# An antibody Fv against a Marinobacter DUF3135 protein

The target was a DUF3135 domain-containing protein from Marinobacter sp.

Target sequence: MADEKQEKHNFHAVIPWHKLEKHFRKMEKAVIAKLRRAKDDTDFRFCQGQLDLLDKLMNLPEALTLAEEDDKEKGS

Starting Fv, numbered sequentially along its heavy (H:) and light (L:) chains: VH: QVQLVQSGAEVKKPGASVKVSCKAFGYTFTSYPIHWVRQAPGQGLEWVGWIDPSDGDTNYAQKFQGRVTMTRDTSISTAYMELSRLRSDDTAVYYCARDLHRGIGLGIWGQGTMVTVSS VL: DIQMTQSPSSVSASVGDRVTIACRASESVEGLLNWYQQRPGKAPQLLIYAKRLLQSGVPSRFSGSGSGTDFTLTINSLQPEDFATYYCQQSYEEPWTFGGGTKLEIK

Structure prediction before any mutation:
């Protein structure tokens, strides 16, 4: 039973949102740093795509809550 | 749909305080900073500061330091800005706006709250 | 603080024209320069972020370009709905600062 404050990473275990969010923040910082120095259209659009994906990841709590509510309404 | 909805217009006397609310809809409130920007009648835009709803961290423009307090209530997805010791030159529309990411630009704006300070 | 200077302060143009608005920063803001449109009585709306990226839903007739201190917003084929005031804004360092605005009037 893993009831310690510090849980080791375990692929069958629950990962707390704040740990995932922290990693997404690191990725976001890296993308923004690249965007600050981008020079050609390809670099800009690549960074924009990465930020668009990070936006979806940052909104997972909201998206997953809505998905669960839809499943309940269908009575499945 | 992502949106920010602000509290209604306020009329205040000099020396009073005002607290403006900004309720977020359609996204994870704690994932993005909320900024406050004001606009005096017929004037340009002036940045007041931001709050990070995840931990309540704030940063204020020096001009407002000591008079502004930004807070949030994550249970109702609402940010607040309180400005104290009001003066007539604080008369402005106060906007809340969500950052696109941390430090990029203000992608989603509330409708604005008119605060009038007069004797 | 980084000062943002816009020119011109106002411009009159006809539907179909190409309009260019300039913004200059007092020191480099790298690529962190944004453009906003504000129609009378409305909140500002983000048009362009990071110098040249279009915000979702913004027509492709809007474009941005520039360097670390000198930036340009261009509107190709001006439309009647483009009547508004335009603001540049740097997000490179706090406090975030805006240009003084450019009022676009359609003849």
């Amino acid at each position: 039973m893993a009831d310690e404050k510090q849980e080791k990473h375990n692929f069958h275990a629950v990962i707390p949102w704040h740990k995932l969010e922290k990693h997404f923040r690191k990725m976001e910082k890296a993308v923004i740093a690249k965007l600050r120095r981008a020079k050609d259209d390809t670099d800009f659009r690549f960074c924009q795509g990465q930020l668009d994906l990070l936006d979806k990841l940052m909104n997972l709590p909201e998206a997953l809550t809505l998905a669960e509510e839809d499943d309940k309404e269908k009575g499945s | 749909q992502v949106q920010l909805v602000q509290s209604g217009a306020e009329v205040k006397k000099p020396g009073a305080s005002v607290k403006v609310s900004c309720k977020a809809f359609g996204y994870t409130f704690t994932s993005y900073p909320i900024h406050w920007v004001r606009q005096a009648p017929g004037q340009g835009l002036e940045w007041v500061g931001w709050i990070d709803p995840s931990d309540g961290d704030t940063n204020y423009a020096q001009k407002f330091q000591g008079r502004v307090t930004m807070t949030r209530d994550t249970s109702i997805s609402t940010a607040y800005m309180e400005l104290s010791r009001l003066r007539s030159d604080d008369t402005a529309v106060y906007y809340c706006a969500r950052d696109l990411h941390r430090g990029i630009g203000l992608g989603i704006w509330g409708q604005g709250t008119m605060v009038t300070v007069s004797s | 603080d980084i000062q943002m200077t816009q020119s011109p302060s106002s411009v009159s143009a006809s539907v179909g024209d190409r309009v260019t608005i300039a913004c200059r920063a007092s020191e480099s803001v790298e690529g962190l320069l944004n453009w906003y449109q504000q129609r009378p009585g409305k909140a500002p709306q983000l048009l362009i972020y990071a110098k040249r990226l279009l915000q979702s839903g913004v027509p492709s007739r809007f474009s941005g370009s520039g360097s670390g201190t000198d930036f340009t917003l261009t509107i190709n084929s001006l439309q009647p709905e483009d009547f508004a005031t335009y603001y540049c804004q740097q997000s490179y360092e706090e406090p975030w600062t805006f240009g003084g605005g450019t009022k676009l009037e359609i003849k």

All structures and shifts in binding described here were computed, not measured.

## CDR-H3 and the light-chain contacts

The first step, H:Arg102Pro, removed an arginine that lay against the like-charged target Arg25. The complex was predicted to be far looser than with the starting design, which remained the template. No reliable pose emerged. Proline may have distorted the loop, outweighing any relief from repulsion.

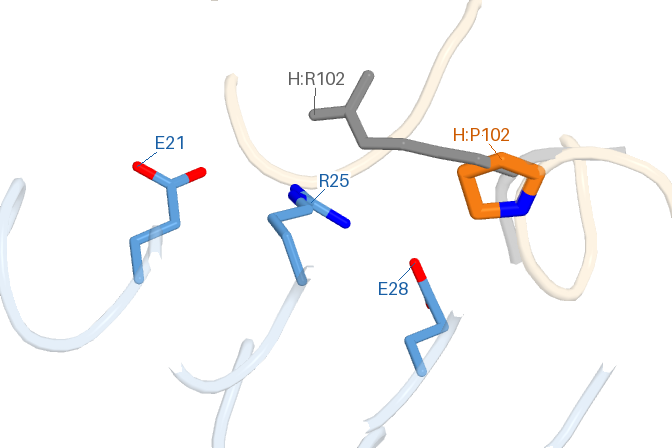
H:Arg102Pro overlaid on the earlier pose, with the old side chain gray, the new one orange, and target Glu21, Arg25 and Glu28 blue. These views use one predicted model apiece and draw its polar contacts as dashes; some don't hold up in repeat predictions, and the text doesn't count them.

L:Leu53Ser replaced a leucine nestled against target Leu35, Phe44 and Gln48. The prediction flagged a loss of affinity. The variant could not be placed with confidence, but a small polar side chain probably covered this largely hydrophobic patch poorly.

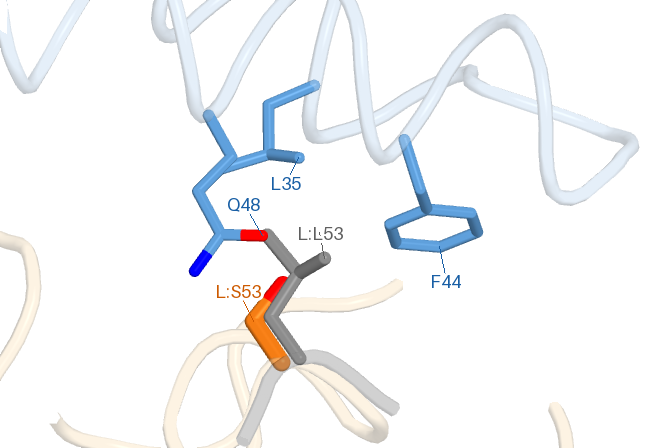
L:Leu53Ser beside target Leu35, Phe44 and Gln48.

L:Leu32Phe enlarged a residue resting on target Arg36. Computed affinity showed no real departure from the template. The ring also reached target Ile32 and Leu35, perhaps offsetting the loss of L:Glu30's salt bridges and L:Gly31's backbone hydrogen bond.

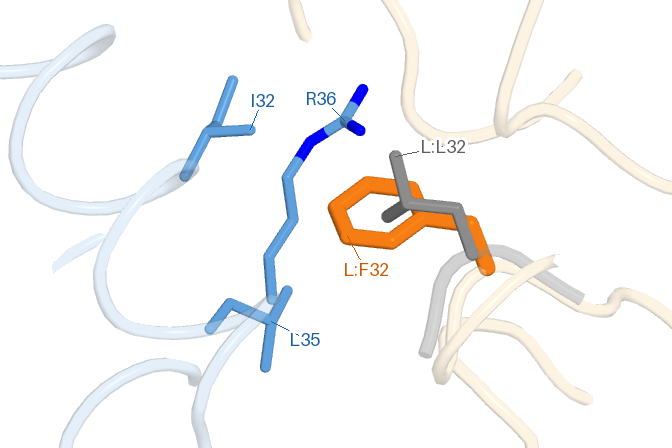
L:Leu32Phe beside target Ile32, Leu35 and Arg36.

H:Arg98Asp reversed a charge that paired with target Asp55. The predicted call was far worse. No dependable pose was found; setting one carboxylate near another, or disturbing the base of CDR-H3, could have been responsible.

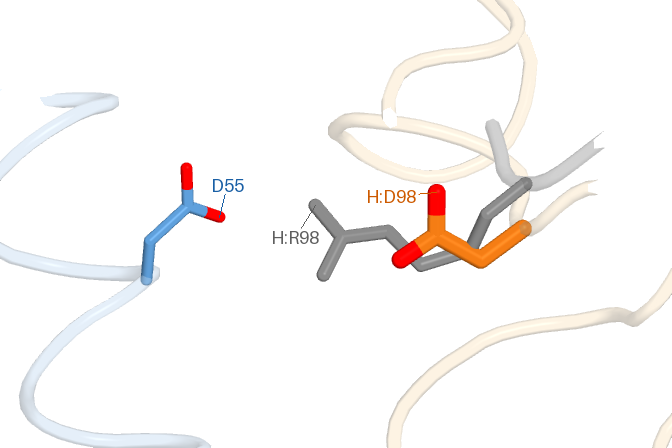
H:Arg98Asp near target Asp55.

## The heavy chain around target Arg25 and Glu28

H:Ser31Ala/H:His101Tyr changed a serine contacting target Arg25 and Met58, and a histidine that hydrogen-bonded to target Glu28 and the Leu51 backbone while touching Leu54 and Asp55. The complex was expected to be looser than the template's. The alanine kept only its Met58 packing, the tyrosine met target Leu51, Asp52 and Asp55 without hydrogen bonds, and H:Tyr32 and L:Glu30 lost polar contacts. That thinner network may explain the decline, though neither mutation could be blamed alone.

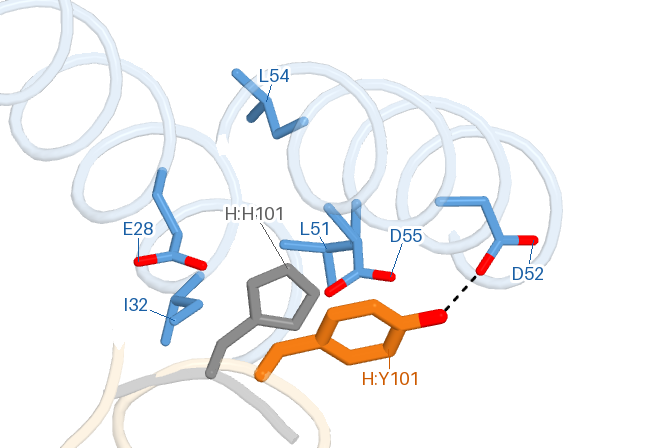
H:His101Tyr among target Glu28, Ile32, Leu51, Asp52, Leu54 and Asp55.

H:Arg102His again replaced the arginine lying against target Arg25. The prediction flagged an affinity gain, and this became the template. The histidine hydrogen-bonded to target Arg25 and Glu28, while Arg25 gained a salt bridge with H:Asp52 and a hydrogen bond with H:Ser54. L:Glu30 lost its bridge to target Arg37. A mostly neutral imidazole probably relieved the repulsion while offering hydrogen bonds that proline could not.

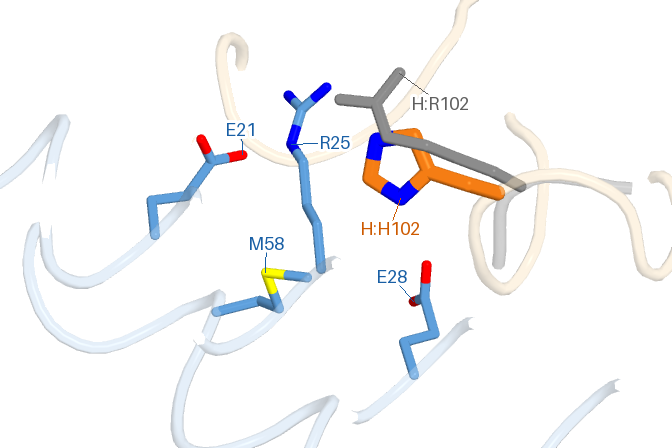
H:Arg102His beside target Glu21, Arg25, Glu28 and Met58.

## CDR-L1 and CDR-H1

L:Gly31Lys added a side chain where the only contact was a backbone hydrogen bond with target Arg36. Computed affinity improved over the template, and the mutation was kept. The lysine bonded to the backbone of target Arg36 and Ala38, where a helix gives way to a loop, and lay against Arg36 and Phe44. It plausibly satisfied exposed carbonyls there, although contacts also shifted elsewhere.

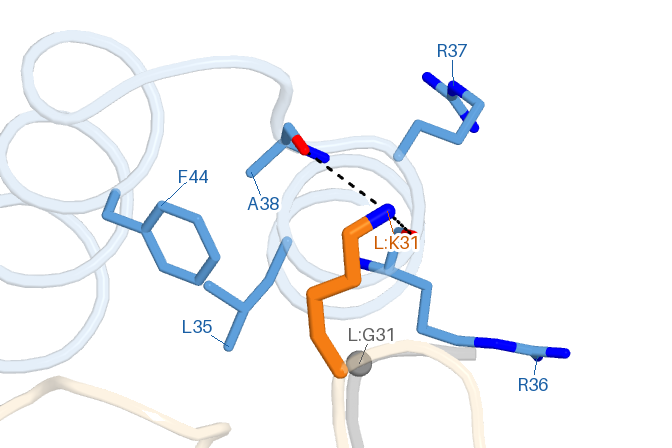
L:Gly31Lys beside target Leu35, Arg36, Arg37, Ala38 and Phe44.

H:Ser31Ala/L:Lys31Asn exchanged that lysine along with the serine bonded to the backbone of target Met58. The predicted call was better, and both mutations entered the template. The asparagine kept the lysine's partners, added the backbone of target Leu35 and restored the main-chain bond with Arg36, suggesting that an amide suited this helix end. The alanine simply touched Met58, and losses elsewhere included H:Arg98's salt bridge with target Asp55. This step did not separate the mutations' contributions.

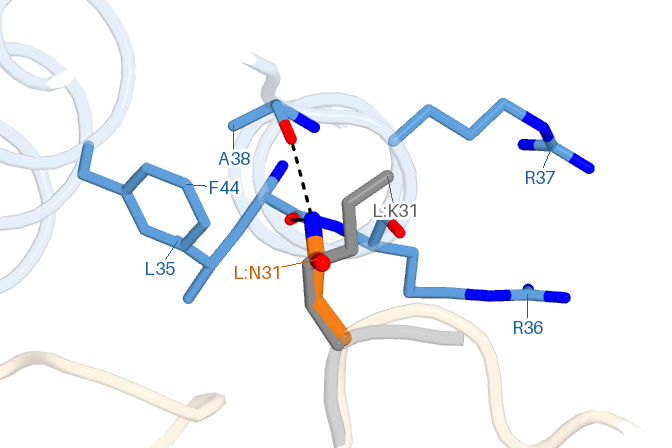
L:Lys31Asn beside target Leu35, Arg36, Arg37, Ala38 and Phe44.

## CDR-H3 and the surrounding loops

H:His101Phe replaced the imidazole that bonded to target Glu28 and touched Leu51 and Asp55. The modelled complex was about as tight as the template's. Phenylalanine still leaned on Glu28 and Leu51, suggesting that the hydrogen bond was dispensable.

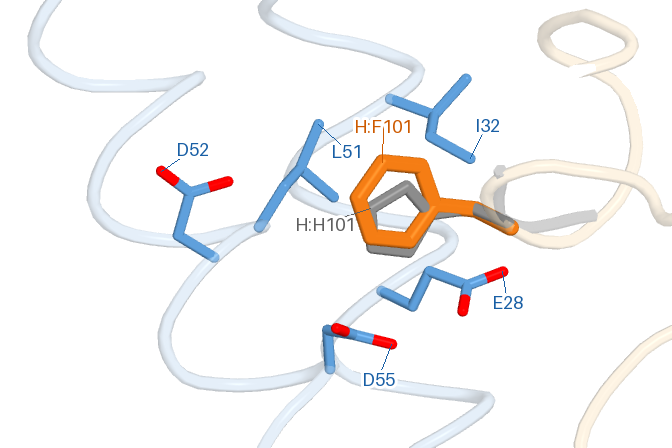
H:His101Phe among target Glu28, Ile32, Leu51, Asp52 and Asp55.

L:Tyr92Asp put an acid in place of a ring lying on target Arg36. The prediction flagged little effect on affinity. The aspartate formed a salt bridge and a backbone hydrogen bond with Arg36, perhaps only repaying the lost packing and the cost of shedding water.

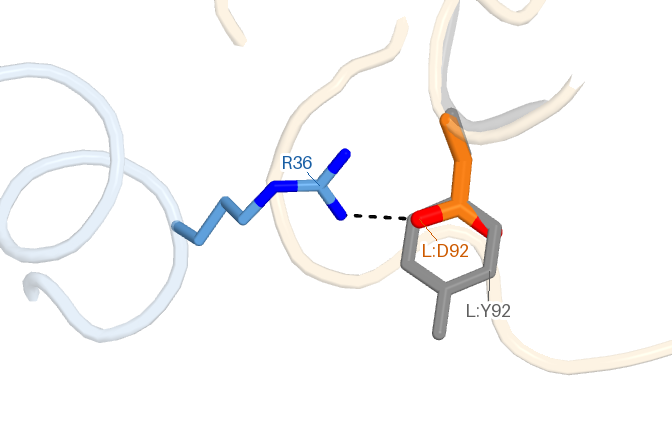
L:Tyr92Asp next to target Arg36.

L:Arg52His altered a residue that paired with target Asp41 and touched Phe44. Computed affinity stayed level with the template. Histidine retained the packing and hydrogen-bonded to Asp41, so a full positive charge seemed unnecessary.

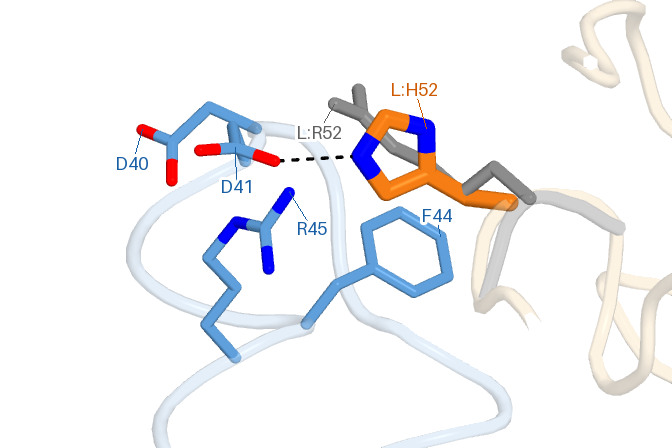
L:Arg52His beside target Asp40, Asp41, Phe44 and Arg45.

H:Thr28Val/H:Leu100Ile changed a threonine that bonded to target Asn59 and Glu62 and touched Pro61, plus a leucine that grazed Asp55. The predicted call was no difference. Valine sat against Asn59 and Pro61 without hydrogen bonds, and isoleucine remained marginal. The threonine's bonds may have been worth little in competition with water.

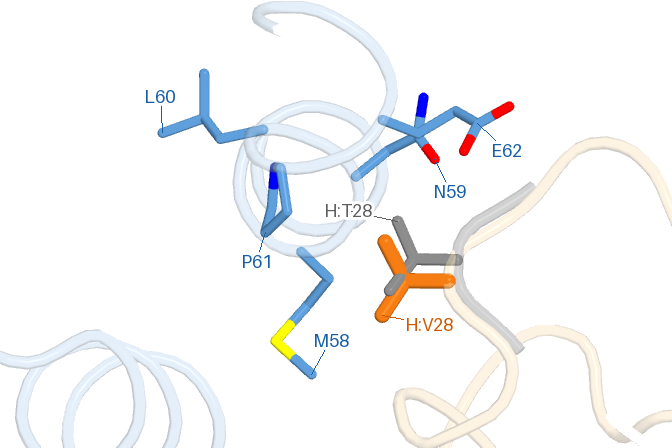
H:Thr28Val beside target Met58, Asn59, Leu60, Pro61 and Glu62.

## Along the target helix from Glu28 to Arg37

L:Leu32Tyr revisited the leucine resting on target Arg36. The complex was predicted to be looser than the template's. Tyrosine bonded to the backbone of target Ile32, and other hydrogen bonds appeared elsewhere, but L:Asn31 lost its main-chain bond to Arg36. Phenylalanine had broken the equivalent bond without penalty, so the hydroxyl or the neighbouring asparagine may have made the difference.

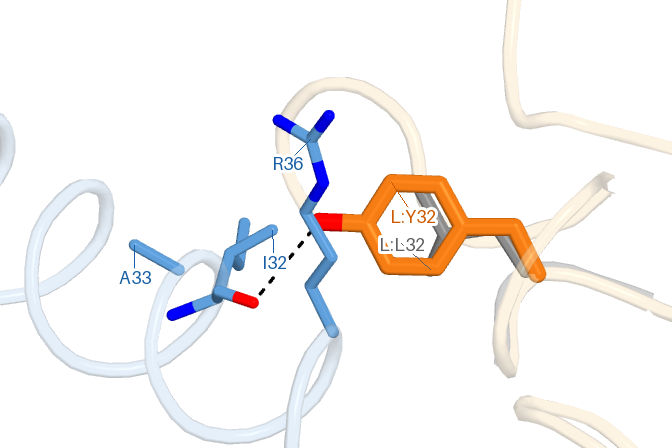
L:Leu32Tyr beside target Ile32, Ala33 and Arg36.

H:His101Tyr, now alone, replaced the histidine contacting target Glu28, Leu51 and Asp55. The prediction flagged no appreciable change in affinity. Like phenylalanine, tyrosine rested on Glu28 and Leu51. Since H:Ala31 was already present, the earlier decline with this pair apparently depended on the rest of the binder.

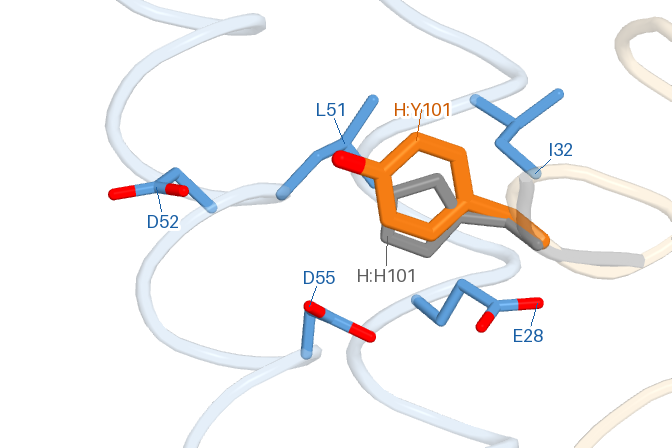
H:His101Tyr among target Glu28, Ile32, Leu51, Asp52 and Asp55.

L:Asn31Gly removed the side chain that bonded to the backbone of target Leu35, Arg36 and Ala38 and touched Phe44. Computed affinity declined steeply from the template. Only the main-chain bond to Arg36 survived. This isolated the asparagine's advantage over glycine, which probably came from capping the helix and perhaps from steadying CDR-L1.

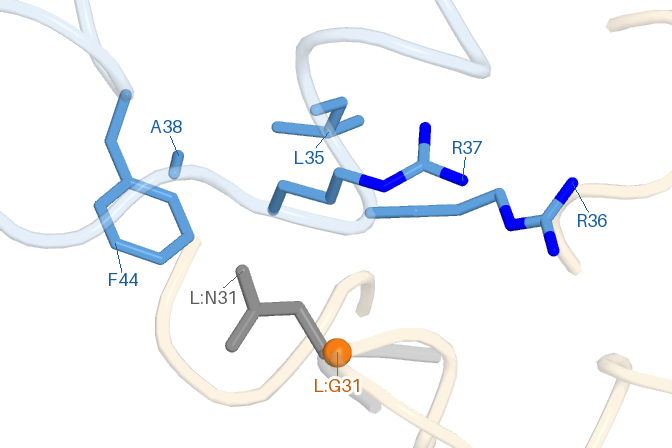
L:Asn31Gly beside target Leu35, Arg36, Arg37, Ala38 and Phe44.

## Around CDR-L2 and the edge of CDR-H1

H:Tyr27His/L:Arg52Tyr changed a tyrosine that brushed target Asn59 and Glu62, and the arginine contacting target Asp41 and Phe44. The predicted call was no difference. The histidine stayed peripheral, while the new tyrosine hydrogen-bonded to Asp41 and covered Phe44, again suggesting that the salt bridge was replaceable.

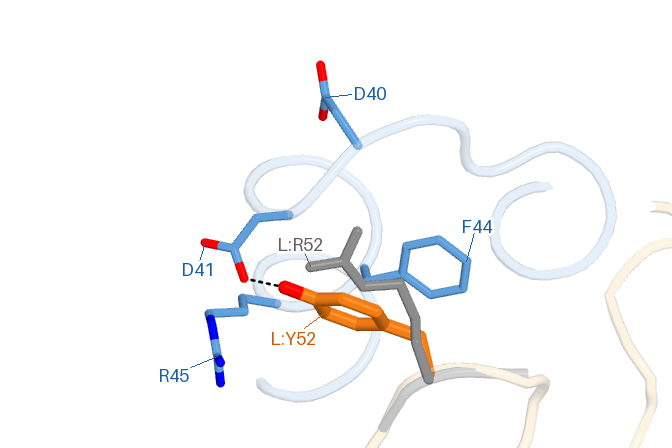
L:Arg52Tyr beside target Asp40, Asp41, Phe44 and Arg45.

L:Tyr49Thr shortened a framework residue hydrogen-bonded to target Gln48. The complex was expected to be looser than with the template. Threonine made no persistent contact, presumably because its hydroxyl could not reach.

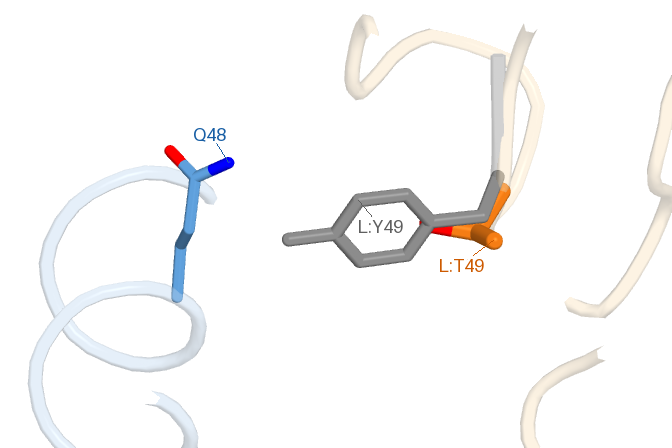
L:Tyr49Thr near target Gln48.

H:Tyr27Gln/L:Lys51Met replaced the tyrosine skimming target Asn59 and Glu62, and a lysine lying on target Phe44. The prediction flagged essentially unchanged affinity. Glutamine hardly engaged the target, and H:Thr30 lost a backbone bond to target Arg25. Methionine kept the Phe44 contact, which probably needed only an aliphatic stretch.

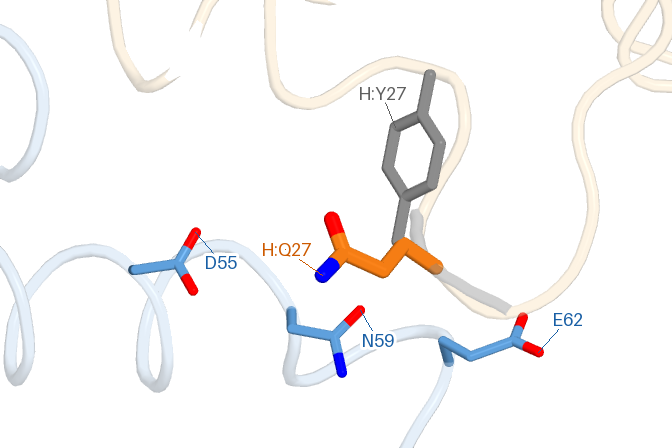
H:Tyr27Gln near target Asp55, Asn59 and Glu62.

## The whole interface

The best design carried H:Ser31Ala/H:Arg102His/L:Gly31Asn. It was predicted to bind far better than the start, with a confidently modelled interface.

Its sequence: VH: QVQLVQSGAEVKKPGASVKVSCKAFGYTFTAYPIHWVRQAPGQGLEWVGWIDPSDGDTNYAQKFQGRVTMTRDTSISTAYMELSRLRSDDTAVYYCARDLHHGIGLGIWGQGTMVTVSS VL: DIQMTQSPSSVSASVGDRVTIACRASESVENLLNWYQQRPGKAPQLLIYAKRLLQSGVPSRFSGSGSGTDFTLTINSLQPEDFATYYCQQSYEEPWTFGGGTKLEIK

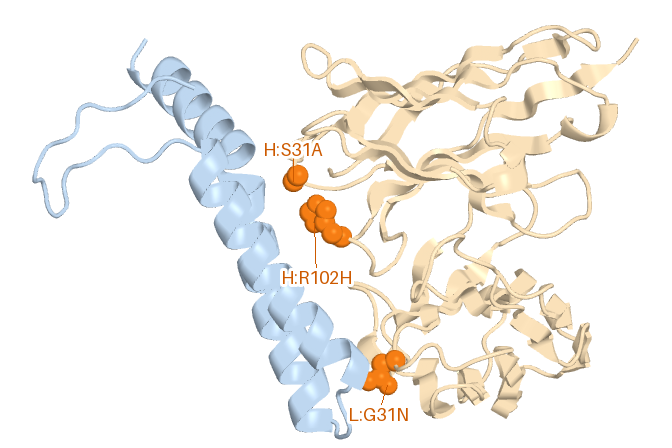
The final complex, with the target pale blue, the binder pale orange and side chains that differ from the start as orange spheres.

The predictions favored a hydrogen-bond donor at L:31, with asparagine in the best design, to meet the target's backbone at Leu35, Arg36 and Ala38. They also favored histidine at H:102, a polar, largely uncharged partner for target Arg25 and Glu28. Around these, they supported keeping hydrophobic L:Leu53 against target Phe44, the long reach of L:Tyr49 to target Gln48, and arginine at H:98, even though its salt bridge did not persist.

There was more latitude elsewhere. In the best design, H:101 accepted other aromatic rings, L:52 accepted rings that could hydrogen-bond to target Asp41, and the substitutions at H:27, H:28, H:100, L:51 and L:92 made little predicted difference. The predictions disfavored glycine at L:31, proline or arginine at H:102, aspartate at H:98, tyrosine at L:32, and short polar side chains at L:49 and L:53.